# Seventeen-residue lessons aside: a minibinder against a hexapeptide repeat protein

The binder covers a surface of strands and loops on a transferase family hexapeptide repeat protein from Microbacteriaceae. Aromatic side chains and glycine-rich loops lie there among acidic and basic residues.

Target sequence: MGRTIIEFEDEHGVVTRYRRHENGRGNVATSAKVDPSTLVEPTAYVESGARVGRSVVVSGGSWIDRDAVVLDHAMIGAGVHVGEGAVIGRGAEIGSFSRIGAGATIGDFARLANDSKVPDGSDVPAGRIPRMLPRARSAA

Starting minibinder, 79 residues: SMNLQEKLEYADKALEGAIEDVAEEAKEEGMSYRDMFFNIQFKLMEKVDAKGIELTPEVFNYMMSLIQKVRDVLLALQQ

Computed backbone of the complex, before any changes:
């Protein structure tokens, strides 16, 4: 019964157990799948059934809810709620204090500003794929 | 502009407000301790952001320490 395990009971009597994720010491439900390369900061939570891919950042105060999917290289800002079953696309950047509604889909490489509110079930289109700067070009 | 002490004092007040808001919601509807914890954490962050306080490392770490105390209390009440 170590202090590294937290248990919360939900309104249906279901108990979720959390373990400390090695990279960042964040709280990850035992049934969640979080790639070892992903950073989960100490006050962040990844809930039951959630899946978080490679090289993601889950900043402190953020809550990745049940069955949500966060694809590789996504950047989740501080205090973000990713709703149940929502999908965060590869390389997407979610600004701090944003709320991503249940079942919403955030497209690959989308960039959401701080305090964004994405309704349940809505789709945010993909953004531009990041590129290395090939040569200096003027604006246009 | 607020100095660090003023920002931390506001975080304390914002936490009290967040707890009061969630307690009121819990009276209106059933709310698990898990949901209470999440809602309190989220409301605290909203109140601090609405005040225009930037999340510098000092402010953020203090807020997280407050949230950890709330967690400990709610876990104790759950049992």
């Amino acid at each position: 019964m170590g202090r590294t395990i937290i248990e919360f009971e939900d309104e249906h009597g279901v108990v979720t157990r959390y373990r400390r994720h090695e990279n960042g010491r964040g709280n990850v439900a035992t049934s969640a799948k979080v790639d070892p390369s992903t950073l989960v900061e100490p006050t962040a939570y990844v809930e039951s059934g959630a899946r978080v891919g490679r090289s993601v950042v889950v900043s402190g105060g953020s809550w990745i809810d049940r069955d949500a999917v966060v694809l590789d290289h996504a950047m989740i800002g501080a205090g973000v709620h990713v709703g149940e079953g929502a999908v965060i696309g590869r390389g997407a950047e979610i600004g701090s204090f944003s709320r991503i509604g249940a079942g919403a889909t955030i497209g690959d490489f989308a960039r959401l500003a701080n305090d964004s509110k994405v309704p349940d079930g809505s789709d945010v289109p993909a953004g531009r794929i990041p590129r290395m700067l090939p040569r200096a070009r003027s604006a246009a | 502009s607020m100095n660090l002490q003023e920002k931390l004092e506001y975080a304390d007040k914002a936490l009290e407000g967040a707890i009061e808001d969630v307690a009121e919601e819990a009276k209106e509807e059933g709310m698990s301790y898990r949901d209470m914890f999440f809602n309190i954490q989220f409301k605290l962050m909203e109140k601090v952001d609405a005040k225009g306080i930037e999340l510098t490392p000092e402010v953020f770490n203090y807020m997280m320490s407050l949230i950890q105390k709330v967690r400990d209390v709610l876990l104790a009440l759950q049992q």

The binder meets this surface mainly through helices 2 and 3. All structures and outcomes here are computed rather than measured, with each edit judged by scoring the interface of a predicted complex. Each step edits the running best, and only an improvement is carried forward.

## Step 1

Problem: What does R34Y do in the binder's helix 2?

Solution: The variant is predicted to bind worse. Binder Arg34 rests against target Phe8 and forms salt bridges with target Glu47 and Asp65. The variant cannot be placed reliably, but losing the positive charge is a likely cause.

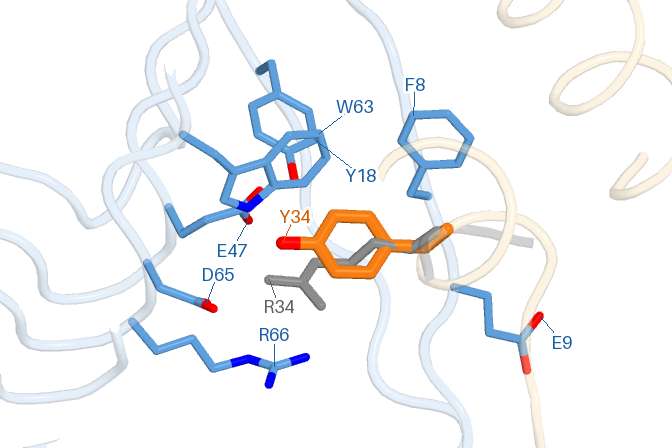
R34Y laid onto the earlier pose near target Phe8, Glu47 and Asp65, with the old side chain gray, the new one orange and target residues blue. Dashes in these pictures mark polar contacts in a single prediction; the text counts only contacts that most of the models share.

## Step 2

Problem: How does F37Y, also in helix 2, fare?

Solution: The modelled interaction gets weaker. Binder Phe37 lies against target Phe8 and Tyr45. The new arrangement is uncertain, though an added hydroxyl may suit this aromatic patch poorly.

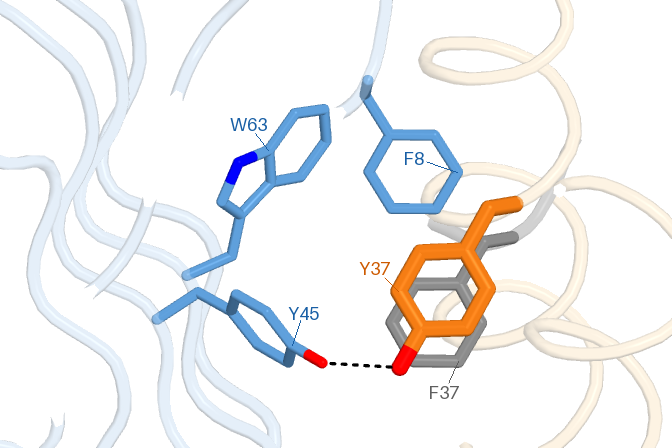
F37Y beside target Phe8, Tyr45 and Trp63.

## Step 3

Problem: What follows when E46D shortens an acid in helix 2?

Solution: The edit is predicted to stabilize the complex and is kept. Both acids form a salt bridge with target Arg99. Elsewhere, binder Tyr33 gains contact with target Phe8 and binder Gln41 gains a hydrogen bond to target Trp63, while binder Ser32 leaves target Glu11. The shorter link may let the helix settle differently.

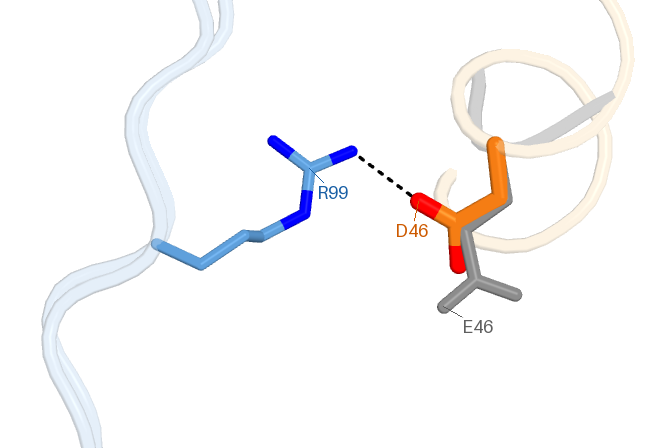
E46D at target Arg99, with the old binder laid onto the new pose.

## Step 4

Problem: How does F60M in helix 3 compare?

Solution: It is inferior by the score. Binder Phe60 covers target Gly60, Ala78, Gly79 and Phe97. Methionine's placement is unresolved, but a flat ring plausibly fits these small loop residues better than a flexible chain.

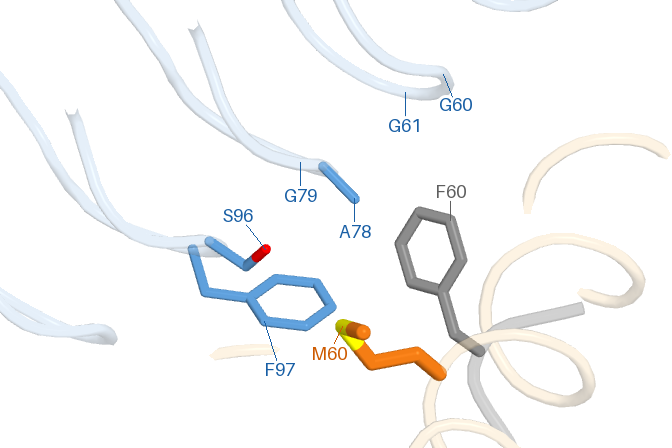
F60M near target Gly60, Ala78, Gly79 and Phe97.

## Step 5

Problem: What is the effect of F38E in helix 2?

Solution: This is a far poorer predicted binder. Binder Phe38 leans on target Trp63, and the variant yields no dependable structure. Glutamate may be repelled by the target's nearby Glu47 and Asp65.

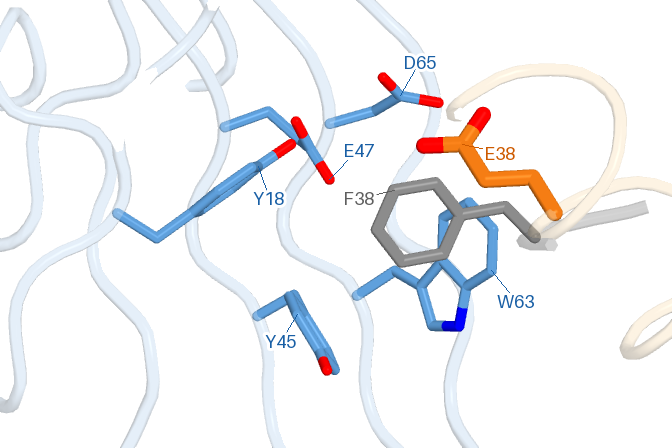
F38E laid onto the earlier pose near target Glu47, Trp63 and Asp65.

## Step 6

Problem: What does S32Y do in the loop before helix 2?

Solution: It is predicted to destabilize the complex. Binder Ser32 touches target Asp10; tyrosine also reaches target Glu11 and hydrogen-bonds to its backbone. However, binder Gln41 loses its hydrogen bond to target Trp63, which may outweigh the local gain.

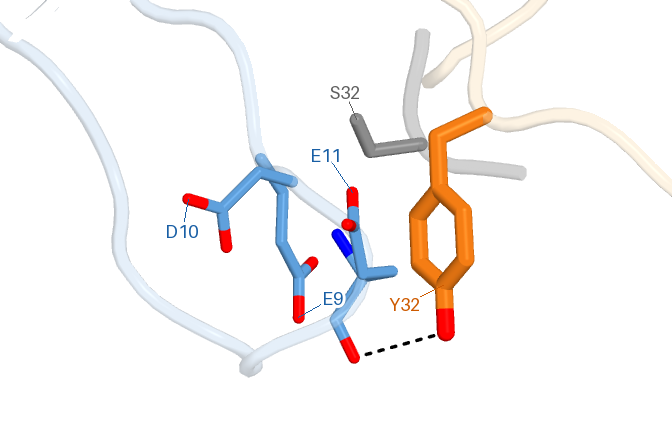
S32Y beside target Glu9, Asp10 and Glu11.

## Step 7

Problem: How does helix 2 respond to F37E?

Solution: The modelled interaction becomes much weaker. No trustworthy pose emerges, but replacing the ring against target Phe8 and Tyr45 probably sacrifices nonpolar contact and partly buries a charge.

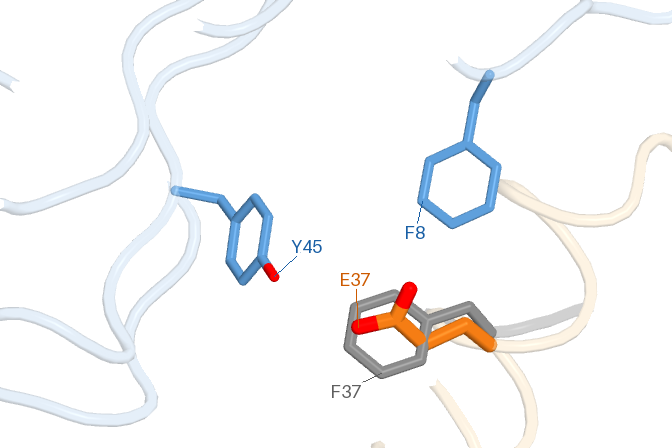
F37E laid onto the earlier pose beside target Phe8 and Tyr45.

## Step 8

Problem: What happens when F42H exchanges rings in helix 2?

Solution: The design is predicted to bind far worse. Binder Phe42 sits against target His81 and Arg99. The variant's geometry is uncertain; a smaller, more polar ring may fill that space poorly.

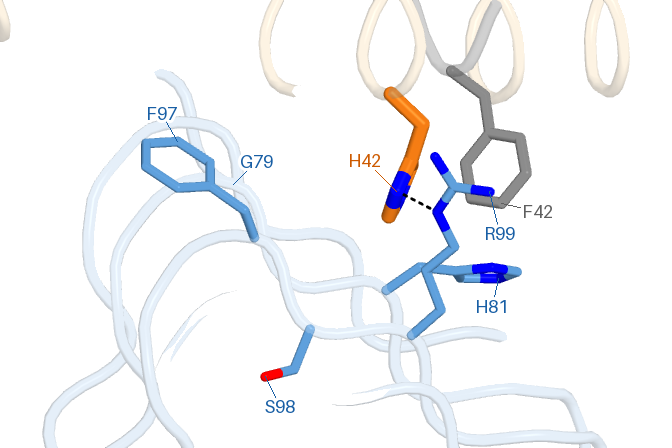
F42H near target Gly79, His81 and Arg99.

## Step 9

Problem: What comes of the charge reversal D49K in helix 2?

Solution: The modelled interaction gets much stronger, and D49K joins E46D in the running best. Binder Asp49 sits close to the like-charged target Asp115, whereas lysine forms a salt bridge with it. Turning repulsion into attraction likely explains the gain. Binder Arg71 also picks up target Phe8, although the bond from binder Gln41 to target Trp63 is lost.

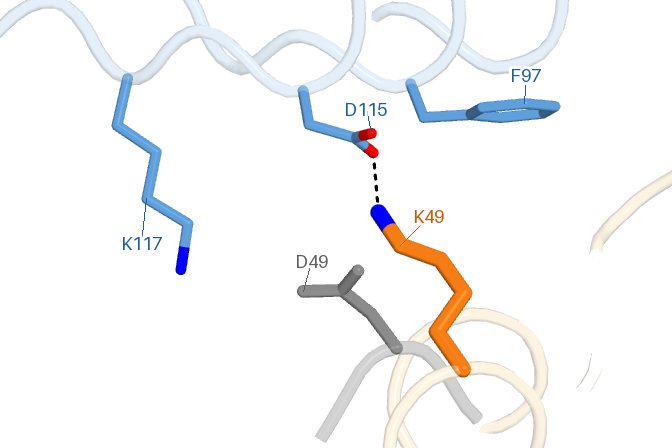
D49K near target Phe97, Asp115 and Lys117.

## Step 10

Problem: How does F38K in helix 2 fare?

Solution: Predicted binding is about unchanged, so binder Phe38 stays. The ring contacts target Tyr45 and Trp63; lysine keeps only the latter but adds a salt bridge to target Asp65. Meanwhile, binder Phe37 gains target Trp63 and binder Phe42 loses target Gly79. These trades appear to balance.

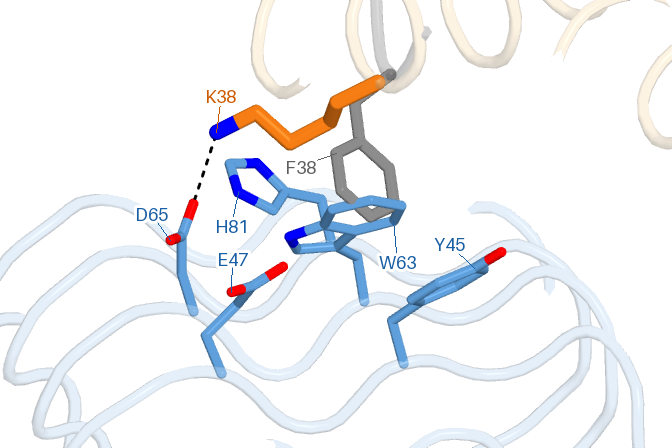
F38K among target Tyr45, Trp63 and Asp65.

## Step 11

Problem: What does F38E do now that the binder carries Lys49?

Solution: It is again predicted to destabilize the complex greatly. The ring against target Tyr45 and Trp63 is gone, and the new contacts cannot be assigned. Since lysine is tolerated here, the negative charge is a likelier culprit than the missing ring.

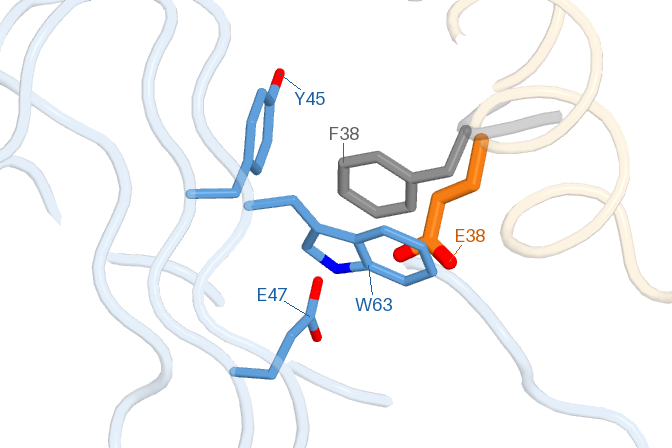
F38E laid onto the earlier pose near target Tyr45, Glu47 and Trp63.

## Step 12

Problem: How does R34Y fare on this running best?

Solution: The variant is far inferior by the score. Tyrosine contacts target Phe8, Glu47, Trp63 and Arg66 and hydrogen-bonds to that glutamate, but the salt bridges to target Glu47 and Asp65 disappear. Charge pairing seems worth more than the extra contact, even with target Arg66 close by.

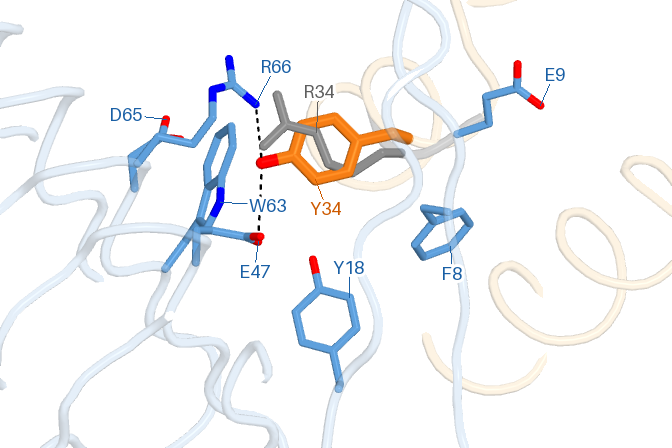
R34Y among target Phe8, Glu47, Trp63, Asp65 and Arg66.

## Step 13

Problem: What is the effect of the loop edit S32V?

Solution: The result is a poorer predicted binder. Serine and valine both touch target Asp10 and Glu11, so the contacts do not explain the difference.

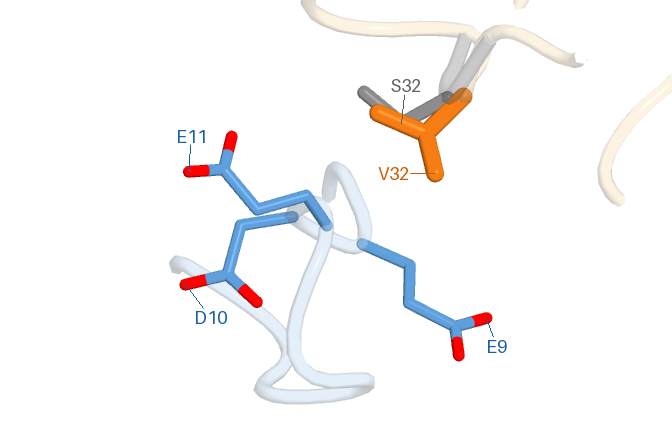
S32V beside target Glu9, Asp10 and Glu11.

## Step 14

Problem: What follows from K49H in helix 2?

Solution: The modelled interaction weakens sharply. Histidine still touches target Asp115 but forms no salt bridge, and binder Phe42 and Phe60 both lose target Gly79. Histidine is mostly neutral, which suggests that this position needs a full positive charge.

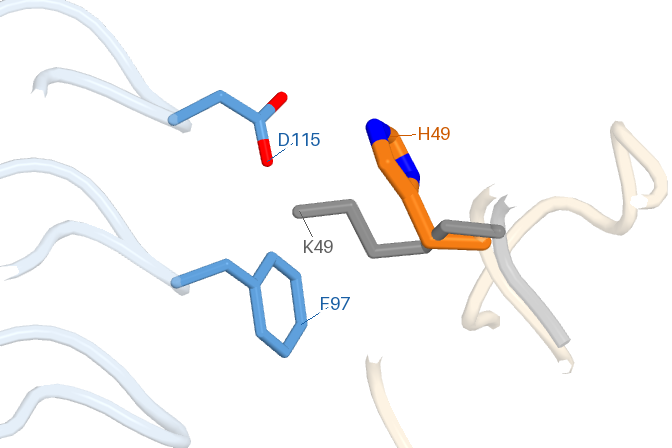
K49H near target Phe97 and Asp115.

## Step 15

Problem: What happens when Y33F removes a hydroxyl from helix 2?

Solution: The design is predicted to bind worse. Binder Tyr33 rests on target Phe8, whereas phenylalanine only grazes target Phe8 and Glu9. The hydroxyl may help position the ring, though it shows no hydrogen bond to the target.

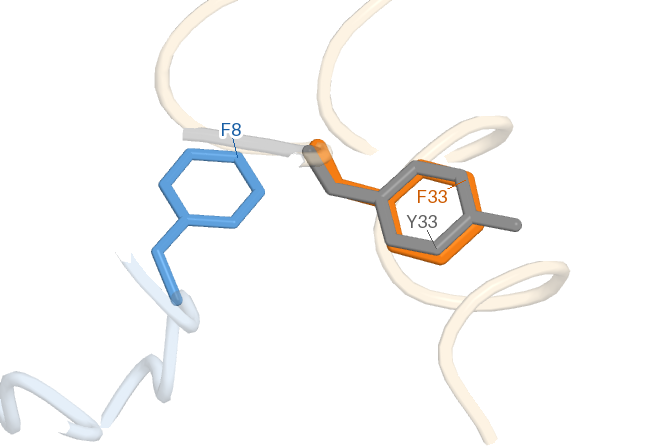
Y33F beside target Phe8.

## Step 16

Problem: How does Q68Y in helix 3 compare?

Solution: By the score, it is inferior. Binder Gln68 brushes target Thr43 and Tyr45, while tyrosine just reaches target Arg20. Such faint contacts offer no clear explanation.

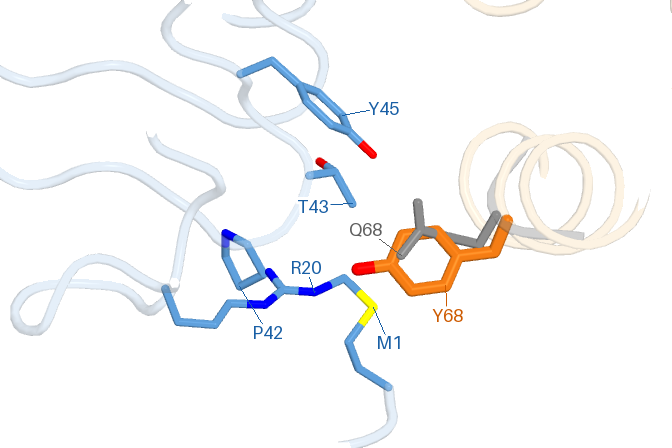
Q68Y near target Arg20, Thr43 and Tyr45.

## Step 17

Problem: What does F37L do in helix 2?

Solution: It gives a better predicted binder and is kept. Leucine retains target Phe8 and trades target Tyr45 for Trp63. Binder Gln41 regains its hydrogen bond to target Trp63, binder Met45 meets target Phe97, and binder Phe38 swaps target Tyr45 for His81. Binder Asp35 no longer lies close to the like-charged target Glu11, though binder Arg71 loses target Phe8. A smaller side chain that stays nonpolar may let the helix seat better.

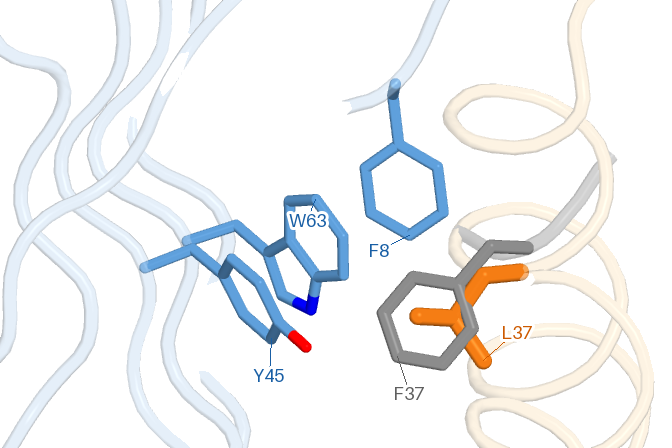
F37L among target Phe8, Tyr45 and Trp63.

## The overall best design

With E46D, D49K and F37L, the overall best is predicted to bind far better than the start, and its modelled interface is confident.

Final sequence: SMNLQEKLEYADKALEGAIEDVAEEAKEEGMSYRDMLFNIQFKLMDKVKAKGIELTPEVFNYMMSLIQKVRDVLLALQQ

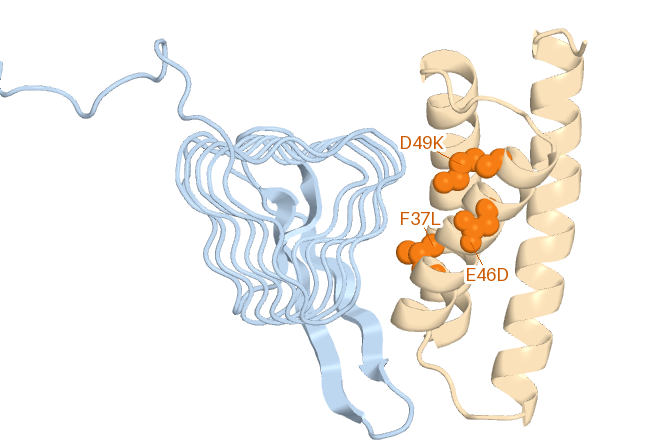
The final complex, with the target pale blue, the binder pale orange and the side chains changed by F37L, E46D and D49K as orange spheres.

## What this target wants from a binder

The predictions favor complementary charges: binder Arg34 facing target Glu47 and Asp65, the short binder Asp46 facing target Arg99, and binder Lys49 facing target Asp115.

They also favor nonpolar contact, with binder Leu37 against target Phe8 and Trp63, binder Phe42 against target His81 and Arg99, and binder Phe60 over the target's glycine-rich loops. Binder position 38 accepts phenylalanine or lysine beside target Trp63. The binder's Ser32, Tyr33 and Gln68 outscore the replacements tried.

In the binder, the predictions argue against acids at 37, 38 or 49, histidine at 42 or 49, tyrosine at 34 or 37, and methionine at 60.